# Shaping a helical minibinder against a poppy sulfotransferase

## The starting design and its pose

The starting design was a 94-residue minibinder, modelled with two helices lying against a sulfotransferase from Papaver. All structures and binding effects described here were computed, and none was measured.

Target sequence: MASTQWRDSKLHGCEEADRKSTQKTSRDLLSSIPKQKAWMRSDHIYQYQNFWYGAAELQGVISMQRNFKALDTDLIVATYPKCGTTWLKALSFAIINRYHFNTATSKQHHPLLTNNPHLLLPFLDHVYSADRNPDLTCFSVNNRLLATHFPLAPLLESIKDSNCKLIYICRDPKDTFVSFWHFIAKIRTKNLENISLEEFCKQFCDGVVEYGSFWDHAVGYWKMSLQFPERVLFLKYEELKKEPNLHVIKLAEFLGYPFSAEEESGGVVEELLELCSFDHLSNLEVNKNGKLPSLEIGCNTFFRRGEVGDHVNYLTPAMIERLDKITEEKFLGYGLKLG

Starting binder sequence: MKEKSEEAKALFSTAQTAAQTIKQFIVQPILRFEKTGNKKEAEEFKEEIELWLKSTKENIESIDVLSKEDKKYLLKLYNEAKKEYDKFLKKFFS

Co-folded model of the target and the binder:
Amino acid sequence: MASTQWRDSKLHGCEEADRKSTQKTSRDLLSSIPKQKAWMRSDHIYQYQNFWYGAAELQGVISMQRNFKALDTDLIVATYPKCGTTWLKALSFAIINRYHFNTATSKQHHPLLTNNPHLLLPFLDHVYSADRNPDLTCFSVNNRLLATHFPLAPLLESIKDSNCKLIYICRDPKDTFVSFWHFIAKIRTKNLENISLEEFCKQFCDGVVEYGSFWDHAVGYWKMSLQFPERVLFLKYEELKKEPNLHVIKLAEFLGYPFSAEEESGGVVEELLELCSFDHLSNLEVNKNGKLPSLEIGCNTFFRRGEVGDHVNYLTPAMIERLDKITEEKFLGYGLKLG
Amino acid sequence: MKEKSEEAKALFSTAQTAAQTIKQFIVQPILRFEKTGNKKEAEEFKEEIELWLKSTKENIESIDVLSKEDKKYLLKLYNEAKKEYDKFLKKFFS
């Protein structure tokens, strides 16, 4: 019932105008859309349908709009970068597959023990950037468990005729910004100018960063989670950390794999949380030497100490005030409050 | 062991996804490294992909519940990812 309603609520006007512009060749499109100097691995970022992308990710979102049609059983993990992606991928994978790995013998073969979580969910942004018709076929699946950093609005055409489910996790933008800053500092090429923390903070606040703005990205998923709670689950990273059992049970129910009373009383939720914990995953051989951007910046950016967030170690009071003011301005009218 | 149990189906799908994902991770960096010439980034990526390829191959070979036919198919997918990796090596490290 709820799924059919969201097909009628797609963003009006934007898709019609963008449909006409996307009929241009890729070269023509890049020359005709707004662009800005980039601070990551790309020379430029481009504004497309009110969000910013590097060239590869722009190709991915356009290809996805043309070629991806969600299935009714698709489960899509959606995140802004540096908001708890690795943890949510691991949790989602473990939840939906737990029945397959519930004996002493089968637990020893659990895929999370020998696979980085990022290998277990196809990342649509890059899959569709590389191949216009990628093979997403998975043998043996009730569900395709997929991942993206794309904002919701440009994906509506791909999902509107399906009952697919999206799971979004949002983190305090101050901690997200600091994590993003450290990532930039580590991957910067010698061909790009150095950017100061203050200058990058301005760009982040202006939303002129990859997948930006952070706030429009989050608001898009938040609004849909209120309108279509059976199709979009919005998680807050800080709440997941404070009450992980509660949120894992909620996530499992949303995914269509609720824990039974016997599983809850039998410690299955805690076993799953231990399997997916930072301490456990980060010490596995397959993950110890990983240098993927999310692993390079470290799982410890997903796990703050129980005090004021890590951002106070890097941001001036003025930067904090600026980020908090934008957050209030962008979120308050929709009732979205982060811890 | 000859018939595919629910566990065998899940392990098959996981191995299939991992091999295809590694292949995709290789394609994107080739395109970027050609443009930037960033050898340090290419070296870091090489170490990571080697670890993932090794782990994926070992996982496929160690899954007792899969038939020889299923393992042969999964190793074919692994070899496709390995071929893309070998192209990457020849382009940037030969």

Along binder helix 1, Ala10 and Leu11 rested on target Phe101, Thr14 on target Pro111, and Thr21, Ile22 and Phe25 on target Leu119. From helix 2, Trp52 also reached Leu119, while binder Ser55 and Asn59 hydrogen-bonded to target Thr114. Each trial mutated the working design, the best binder up to that point, and was compared with it.

## Helix 2 and the loop around target Lys291

Trial 1 introduced E48M in helix 2, where the glutamate only grazed target Lys291. Predicted affinity rose, and the variant became the working design. Met48 packed against target Leu292, although binder Asn59 lost its packing on Thr114. A flexible, nonpolar side chain probably suited the neighbouring leucine better than a carboxylate did.

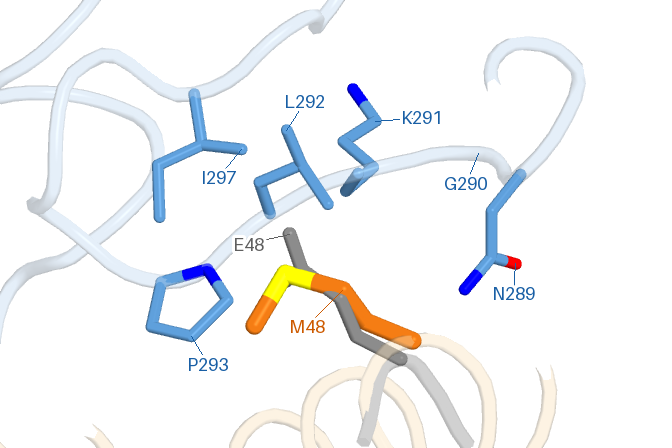
E48M beside target Lys291, Leu292 and Pro293, with the old side chain in gray, the new one in orange and target residues in blue. Only one of the repeated predictions is pictured each time, with dashes for its possible hydrogen bonds; a bond that most other predictions lack is treated as absent in the text.

Trial 2 combined E6D, E44R and L75F. Binder Glu6 had rested on target His100 and Glu44 on target Lys291, while Leu75, in helix 3, had no lasting contact. The variant was superior by the score, and all three mutations were carried forward. Asp6 stayed on His100, Arg44 merely brushed target Pro293, and Phe75 remained off the interface. These contacts did not explain the gain.

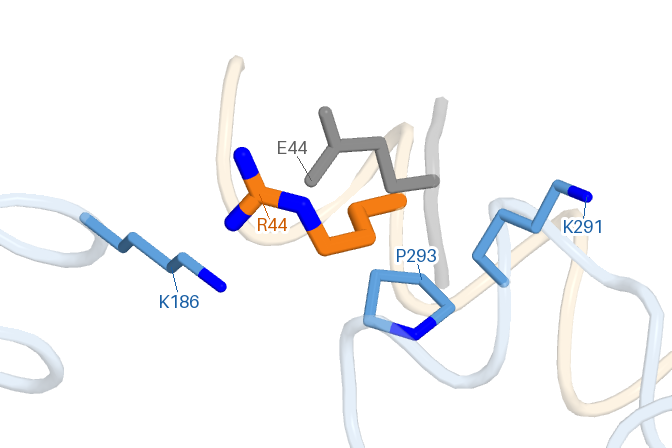
E44R with target Lys186, Lys291 and Pro293.

## The length of helix 1 and its neighbours on helix 2

In trial 3, D6E, K9I and Q16I were applied together. Binder Asp6 lay on target His100, Lys9 had no regular partner, and Gln16 lightly touched target Asp135 and Thr137. The predicted loss was large, and the variant was discarded. It could not be placed reliably on the target. Earlier designs had tolerated Glu6, so suspicion fell on the isoleucines, one of which put a branched, nonpolar group beside polar target residues.

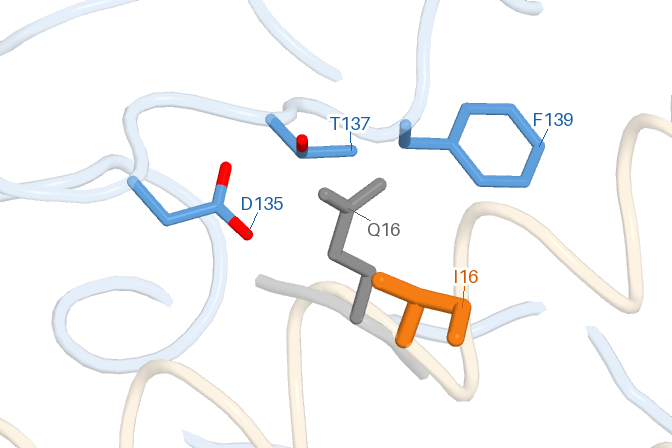
Q16I with target Asp135, Thr137 and Phe139.

Trial 4 tested I22F, F25S and W52V. Binder Ile22 and Trp52 both packed on target Leu119, Trp52 also met target Asn116, and Phe25 skimmed target His118. This variant was predicted to bind far more weakly and was dropped. The binder shifted, leaving Phe22 on target Pro293, Ser25 on target Ser294 and Val52 scarcely in contact. A new salt bridge from binder Arg32 to target Glu296 accompanied lost contacts with target His100, His126 and Val286. Shrinking two aromatics while enlarging their neighbour probably dismantled the surface that fitted around Leu119.

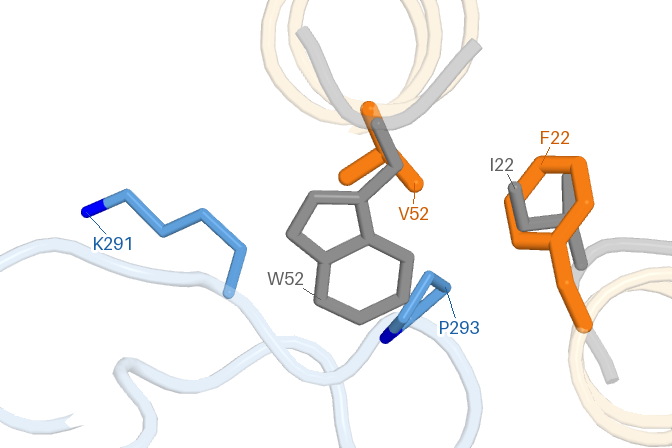
W52V and I22F near target Lys291 and Pro293, with the old binder laid onto the new pose.

Trial 5 comprised L11M, T21K and T36S. Binder Leu11 sat on target Phe101 and Thr21 on target Leu119, while Thr36 just reached target Arg41 and Asn191. Predicted affinity fell steeply, so the working design stood. No trustworthy pose emerged. Lys21 was a plausible cause, since it brought a long, charged side chain to a hydrophobic contact, but it was not tested alone.

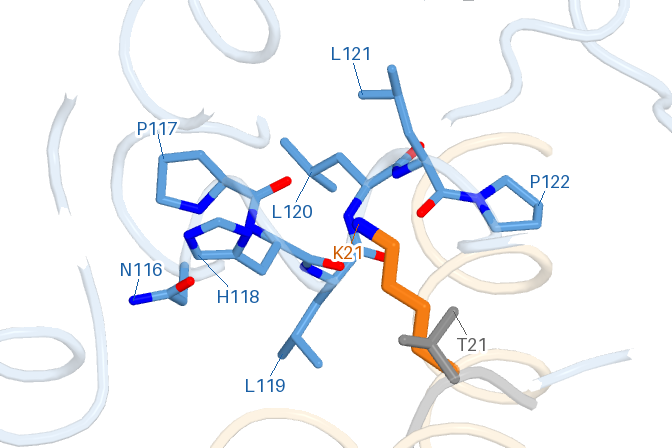
T21K beside target residues Asn116 to Pro122, with the variant laid onto the earlier design's pose.

The mutations of trial 6 were D6Q, F12V and A18K. Binder Asp6 touched target His100, Phe12 had no persistent contact, and Ala18 lay at the fringe of target Asn115 and Leu119. The variant was far inferior by the score and was not kept. Its placement was uncertain. Lysine may have been too large and polar for the space alanine occupied, and valine may have weakened the helix.

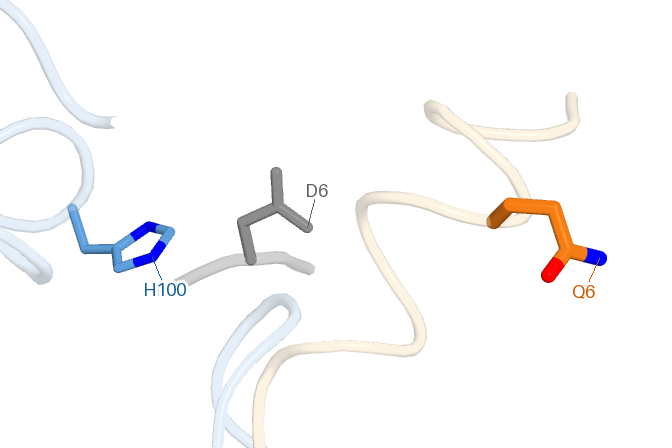
D6Q beside target His100, with the variant laid onto the earlier design's pose.

Trial 7 brought together E7M, T14I and Q28R. Binder Glu7 loosely contacted target His100, Phe101, Ser106 and His109, while Thr14 packed on target Pro111 and Gln28 on target His126. A large predicted loss ruled the variant out. With no dependable pose, the cause remained open, though the bulkier Ile14 might have crowded a close fit against the proline.

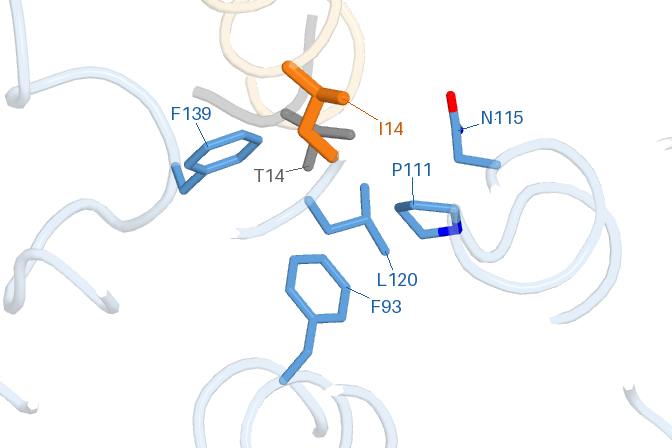
T14I with target Phe93, Pro111, Asn115, Leu120 and Phe139.

Trial 8 made D6L, F12Y and L51Y. Binder Asp6 again lay on target His100, Phe12 had no stable partner, and Leu51 rested against target Val286. Modelled binding was much weaker, and the variant was set aside. It too lacked a credible pose. The rigid tyrosine ring may not have fitted where leucine met Val286, although the other mutations could have contributed.

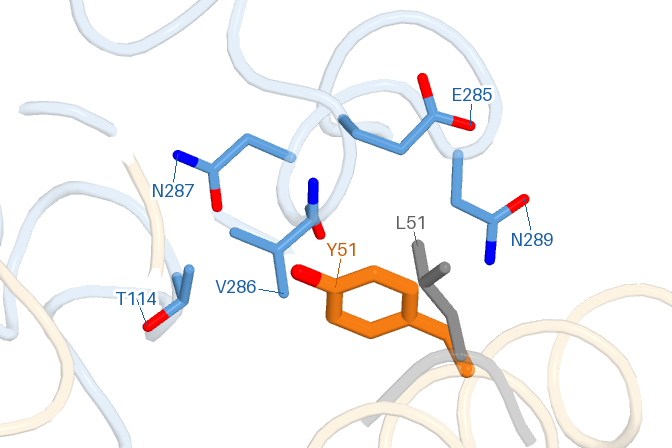
L51Y near target Thr114, Glu285 and Val286, with the variant laid onto the earlier design's pose.

## The surface around target Val127

Trial 9 paired Q24Y with L31R. Binder Gln24 packed on target Val127, whereas Leu31 made no sustained contact. The variant was predicted to bind more tightly and became the working design. Tyr24 spread across target Val127, Ala130 and Asp131 and hydrogen-bonded to the aspartate, and binder Gln16 gained packing on target Cys138. Arg31 stayed clear of the target. Tyrosine was thus the likelier contributor, offering a ring to the nonpolar residues and a hydroxyl to their polar edge.

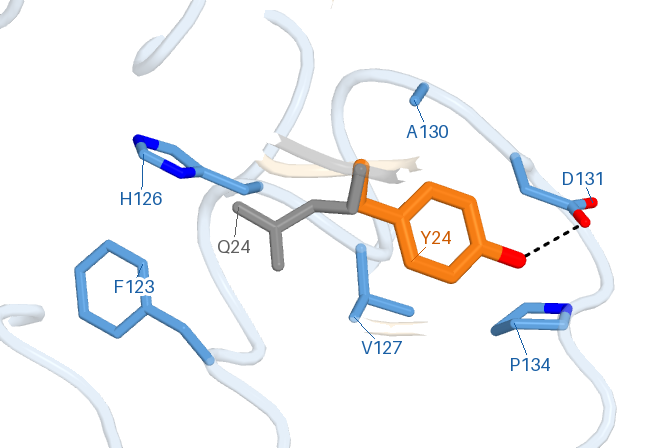
Q24Y with target His126, Val127, Ala130 and Asp131.

Trial 10 applied Y24R, E41D and Y73A. Binder Tyr24 held the contacts just described, Glu41 lay against target Ile187, and Tyr73 glanced off target Asp135. Predicted affinity dropped sharply, and the mutations were abandoned. No convincing pose was found. Arginine probably replaced the ring's packing poorly, but removing the large Tyr73 could also have disturbed the binder's fold.

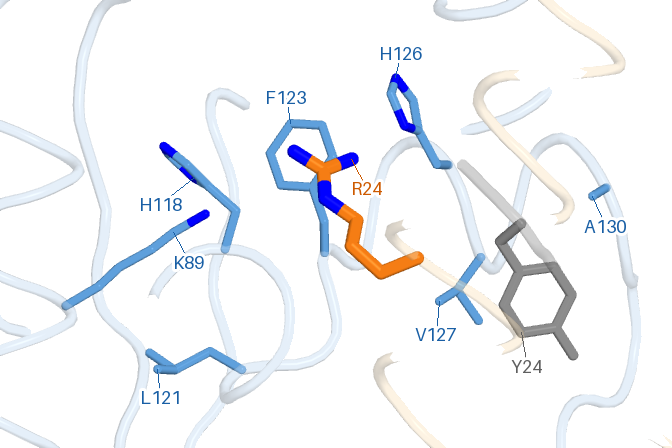
Y24R near target His126, Val127 and Ala130, with the variant laid onto the earlier design's pose.

Trial 11 consisted of S13A, Q20F and R44E. Binder Ser13 hydrogen-bonded to the backbone of target Cys138 and packed on target Phe139. Gln20 only brushed target Asp135 and Phe139, as Arg44 did target Lys186. The result was a predicted gain, and all three were adopted. Phe20 nestled against target Pro122, Val127, Leu136 and Phe139. Ala13 lost contact, but binder Gln16 now bonded to the Cys138 backbone and packed on Phe139, while the restored Glu44 grazed target Lys291. Covering a hydrophobic patch with an aromatic ring was the most plausible benefit, though it was not isolated.

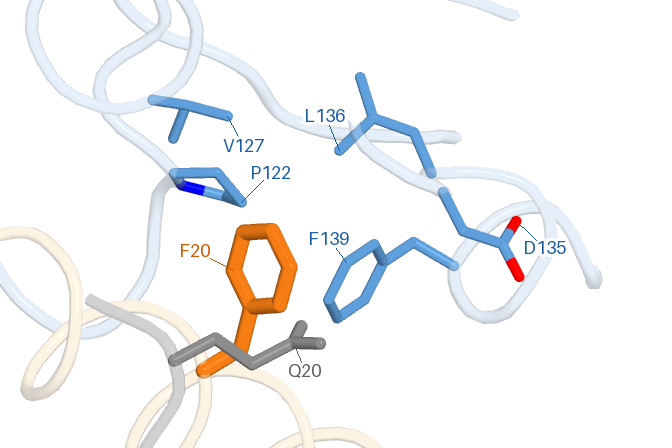
Q20F with target Pro122, Val127, Asp135, Leu136 and Phe139.

## Positions around the interface

Trial 12 made the single mutation F45Y at a helix 2 position without consistent target contact. Predicted affinity was essentially unchanged, and Phe45 was retained. Tyr45 only just reached target Pro293. Binder Arg32 and Asn38 picked up target Met40 and Thr189, respectively, while Gln16 lost its packing on Cys138. The added hydroxyl apparently found no useful partner.

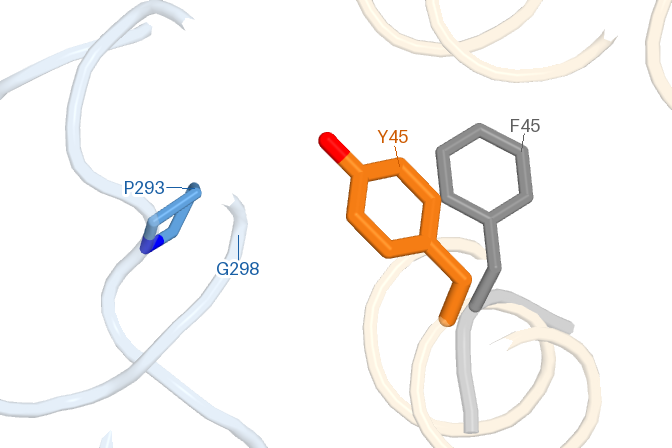
F45Y with target Pro293 and Gly298.

Trial 13 joined I22L to Q28A. Binder Ile22 packed on target Leu119, and Gln28 touched target His126 while hydrogen-bonding to target Glu57. The variant was about level by the score and was not adopted. Leu22 and Ala28 preserved the packing, but the bond to Glu57 disappeared, as did binder Glu7's contacts with target Phe101, Ser106 and His109. Gains elsewhere, including binder Thr21 on target Pro122, may have compensated.

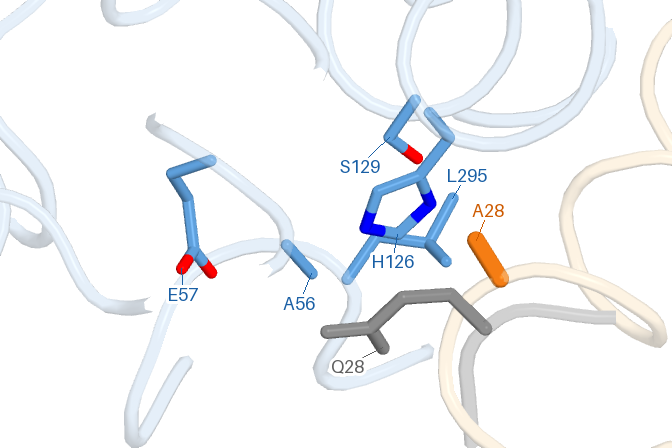
Q28A with target Glu57, His126 and Ser129.

Trial 14 tested D6I alone, where the aspartate by then barely met target His100. No clear change in binding was predicted, so Asp6 stayed. Ile6 packed on the histidine, and binder Thr36 and Asn38 gained contacts with target Thr189. This peripheral position seemed to tolerate either charged or nonpolar side chains.

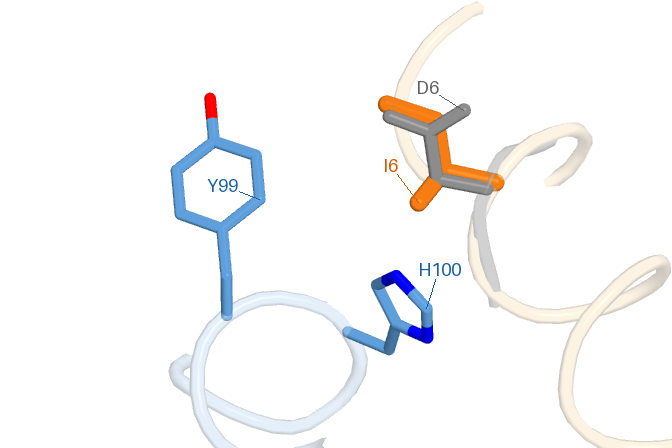
D6I with target Tyr99 and His100.

Trial 15 combined E7A, Y24M and E44D. Binder Glu7 packed on target Phe101 and Ser106 and hydrogen-bonded to target His109. Tyr24 covered target His126, Val127, Ala130 and Asp131, and Glu44 skimmed target Lys291. Predicted affinity fell, and the working design was kept. The pose shifted, with Ala7 and Asp44 hardly touching the target and Met24 retaining only Val127. Binder Phe20 also lost target Pro122 and Leu136, suggesting that Tyr24, Glu7 or both had helped seat helix 1.

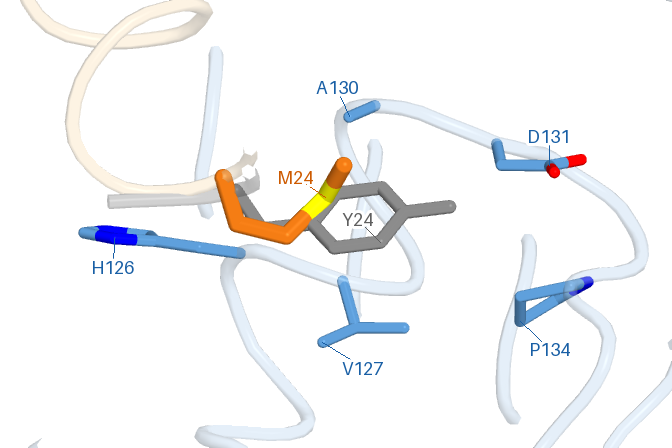
Y24M with target His126, Val127, Ala130 and Asp131.

## The interface as a whole

The best design was the one from trial 11, carrying E6D, S13A, Q20F, Q24Y, L31R, E48M and L75F. It was far superior to the start by the score, and its interface was predicted with confidence. Met48's early contact with target Leu292 was no longer among its main interactions.

Final binder sequence: MKEKSDEAKALFATAQTAAFTIKYFIVQPIRRFEKTGNKKEAEEFKEMIELWLKSTKENIESIDVLSKEDKKYLFKLYNEAKKEYDKFLKKFFS

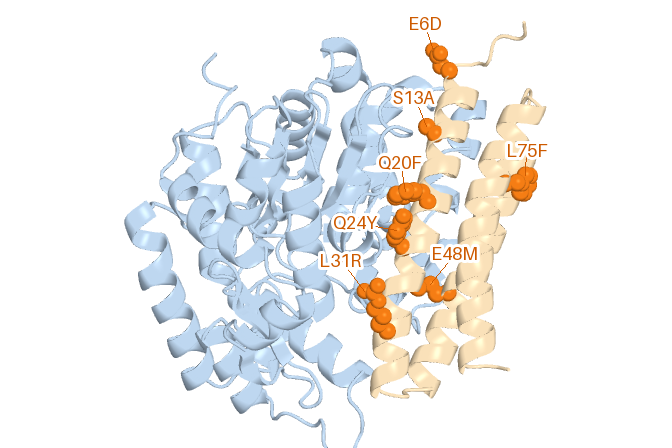
The final complex, with the target in pale blue, the binder in pale orange and side chains differing from the start as orange spheres.

The predictions favored a nonpolar face around target Leu119, supplied by binder Thr21, Ile22 and Trp52, with leucine apparently acceptable at 22. Beside it they favored two aromatics: Phe20 on the patch of target Pro122, Val127, Leu136 and Phe139, and Tyr24 across target Val127 to Asp131. Compact or aliphatic side chains served elsewhere, with binder Ala10 and Leu11 on target Phe101, Thr14 on target Pro111 and Leu51 on target Val286. Polar groups completed the fit, with binder Glu7 bonding to target His109, Gln16 to the target Cys138 backbone, and Ser55 and Asn59 to target Thr114.

Further changes at binder positions 6 and 45 offered little. Although the evidence came from combined mutations, the predictions argued against lysine at binder positions 18 and 21, added bulk at 14 and 51, isoleucine at 16, and removal of the aromatic rings at 24, 25 and 52.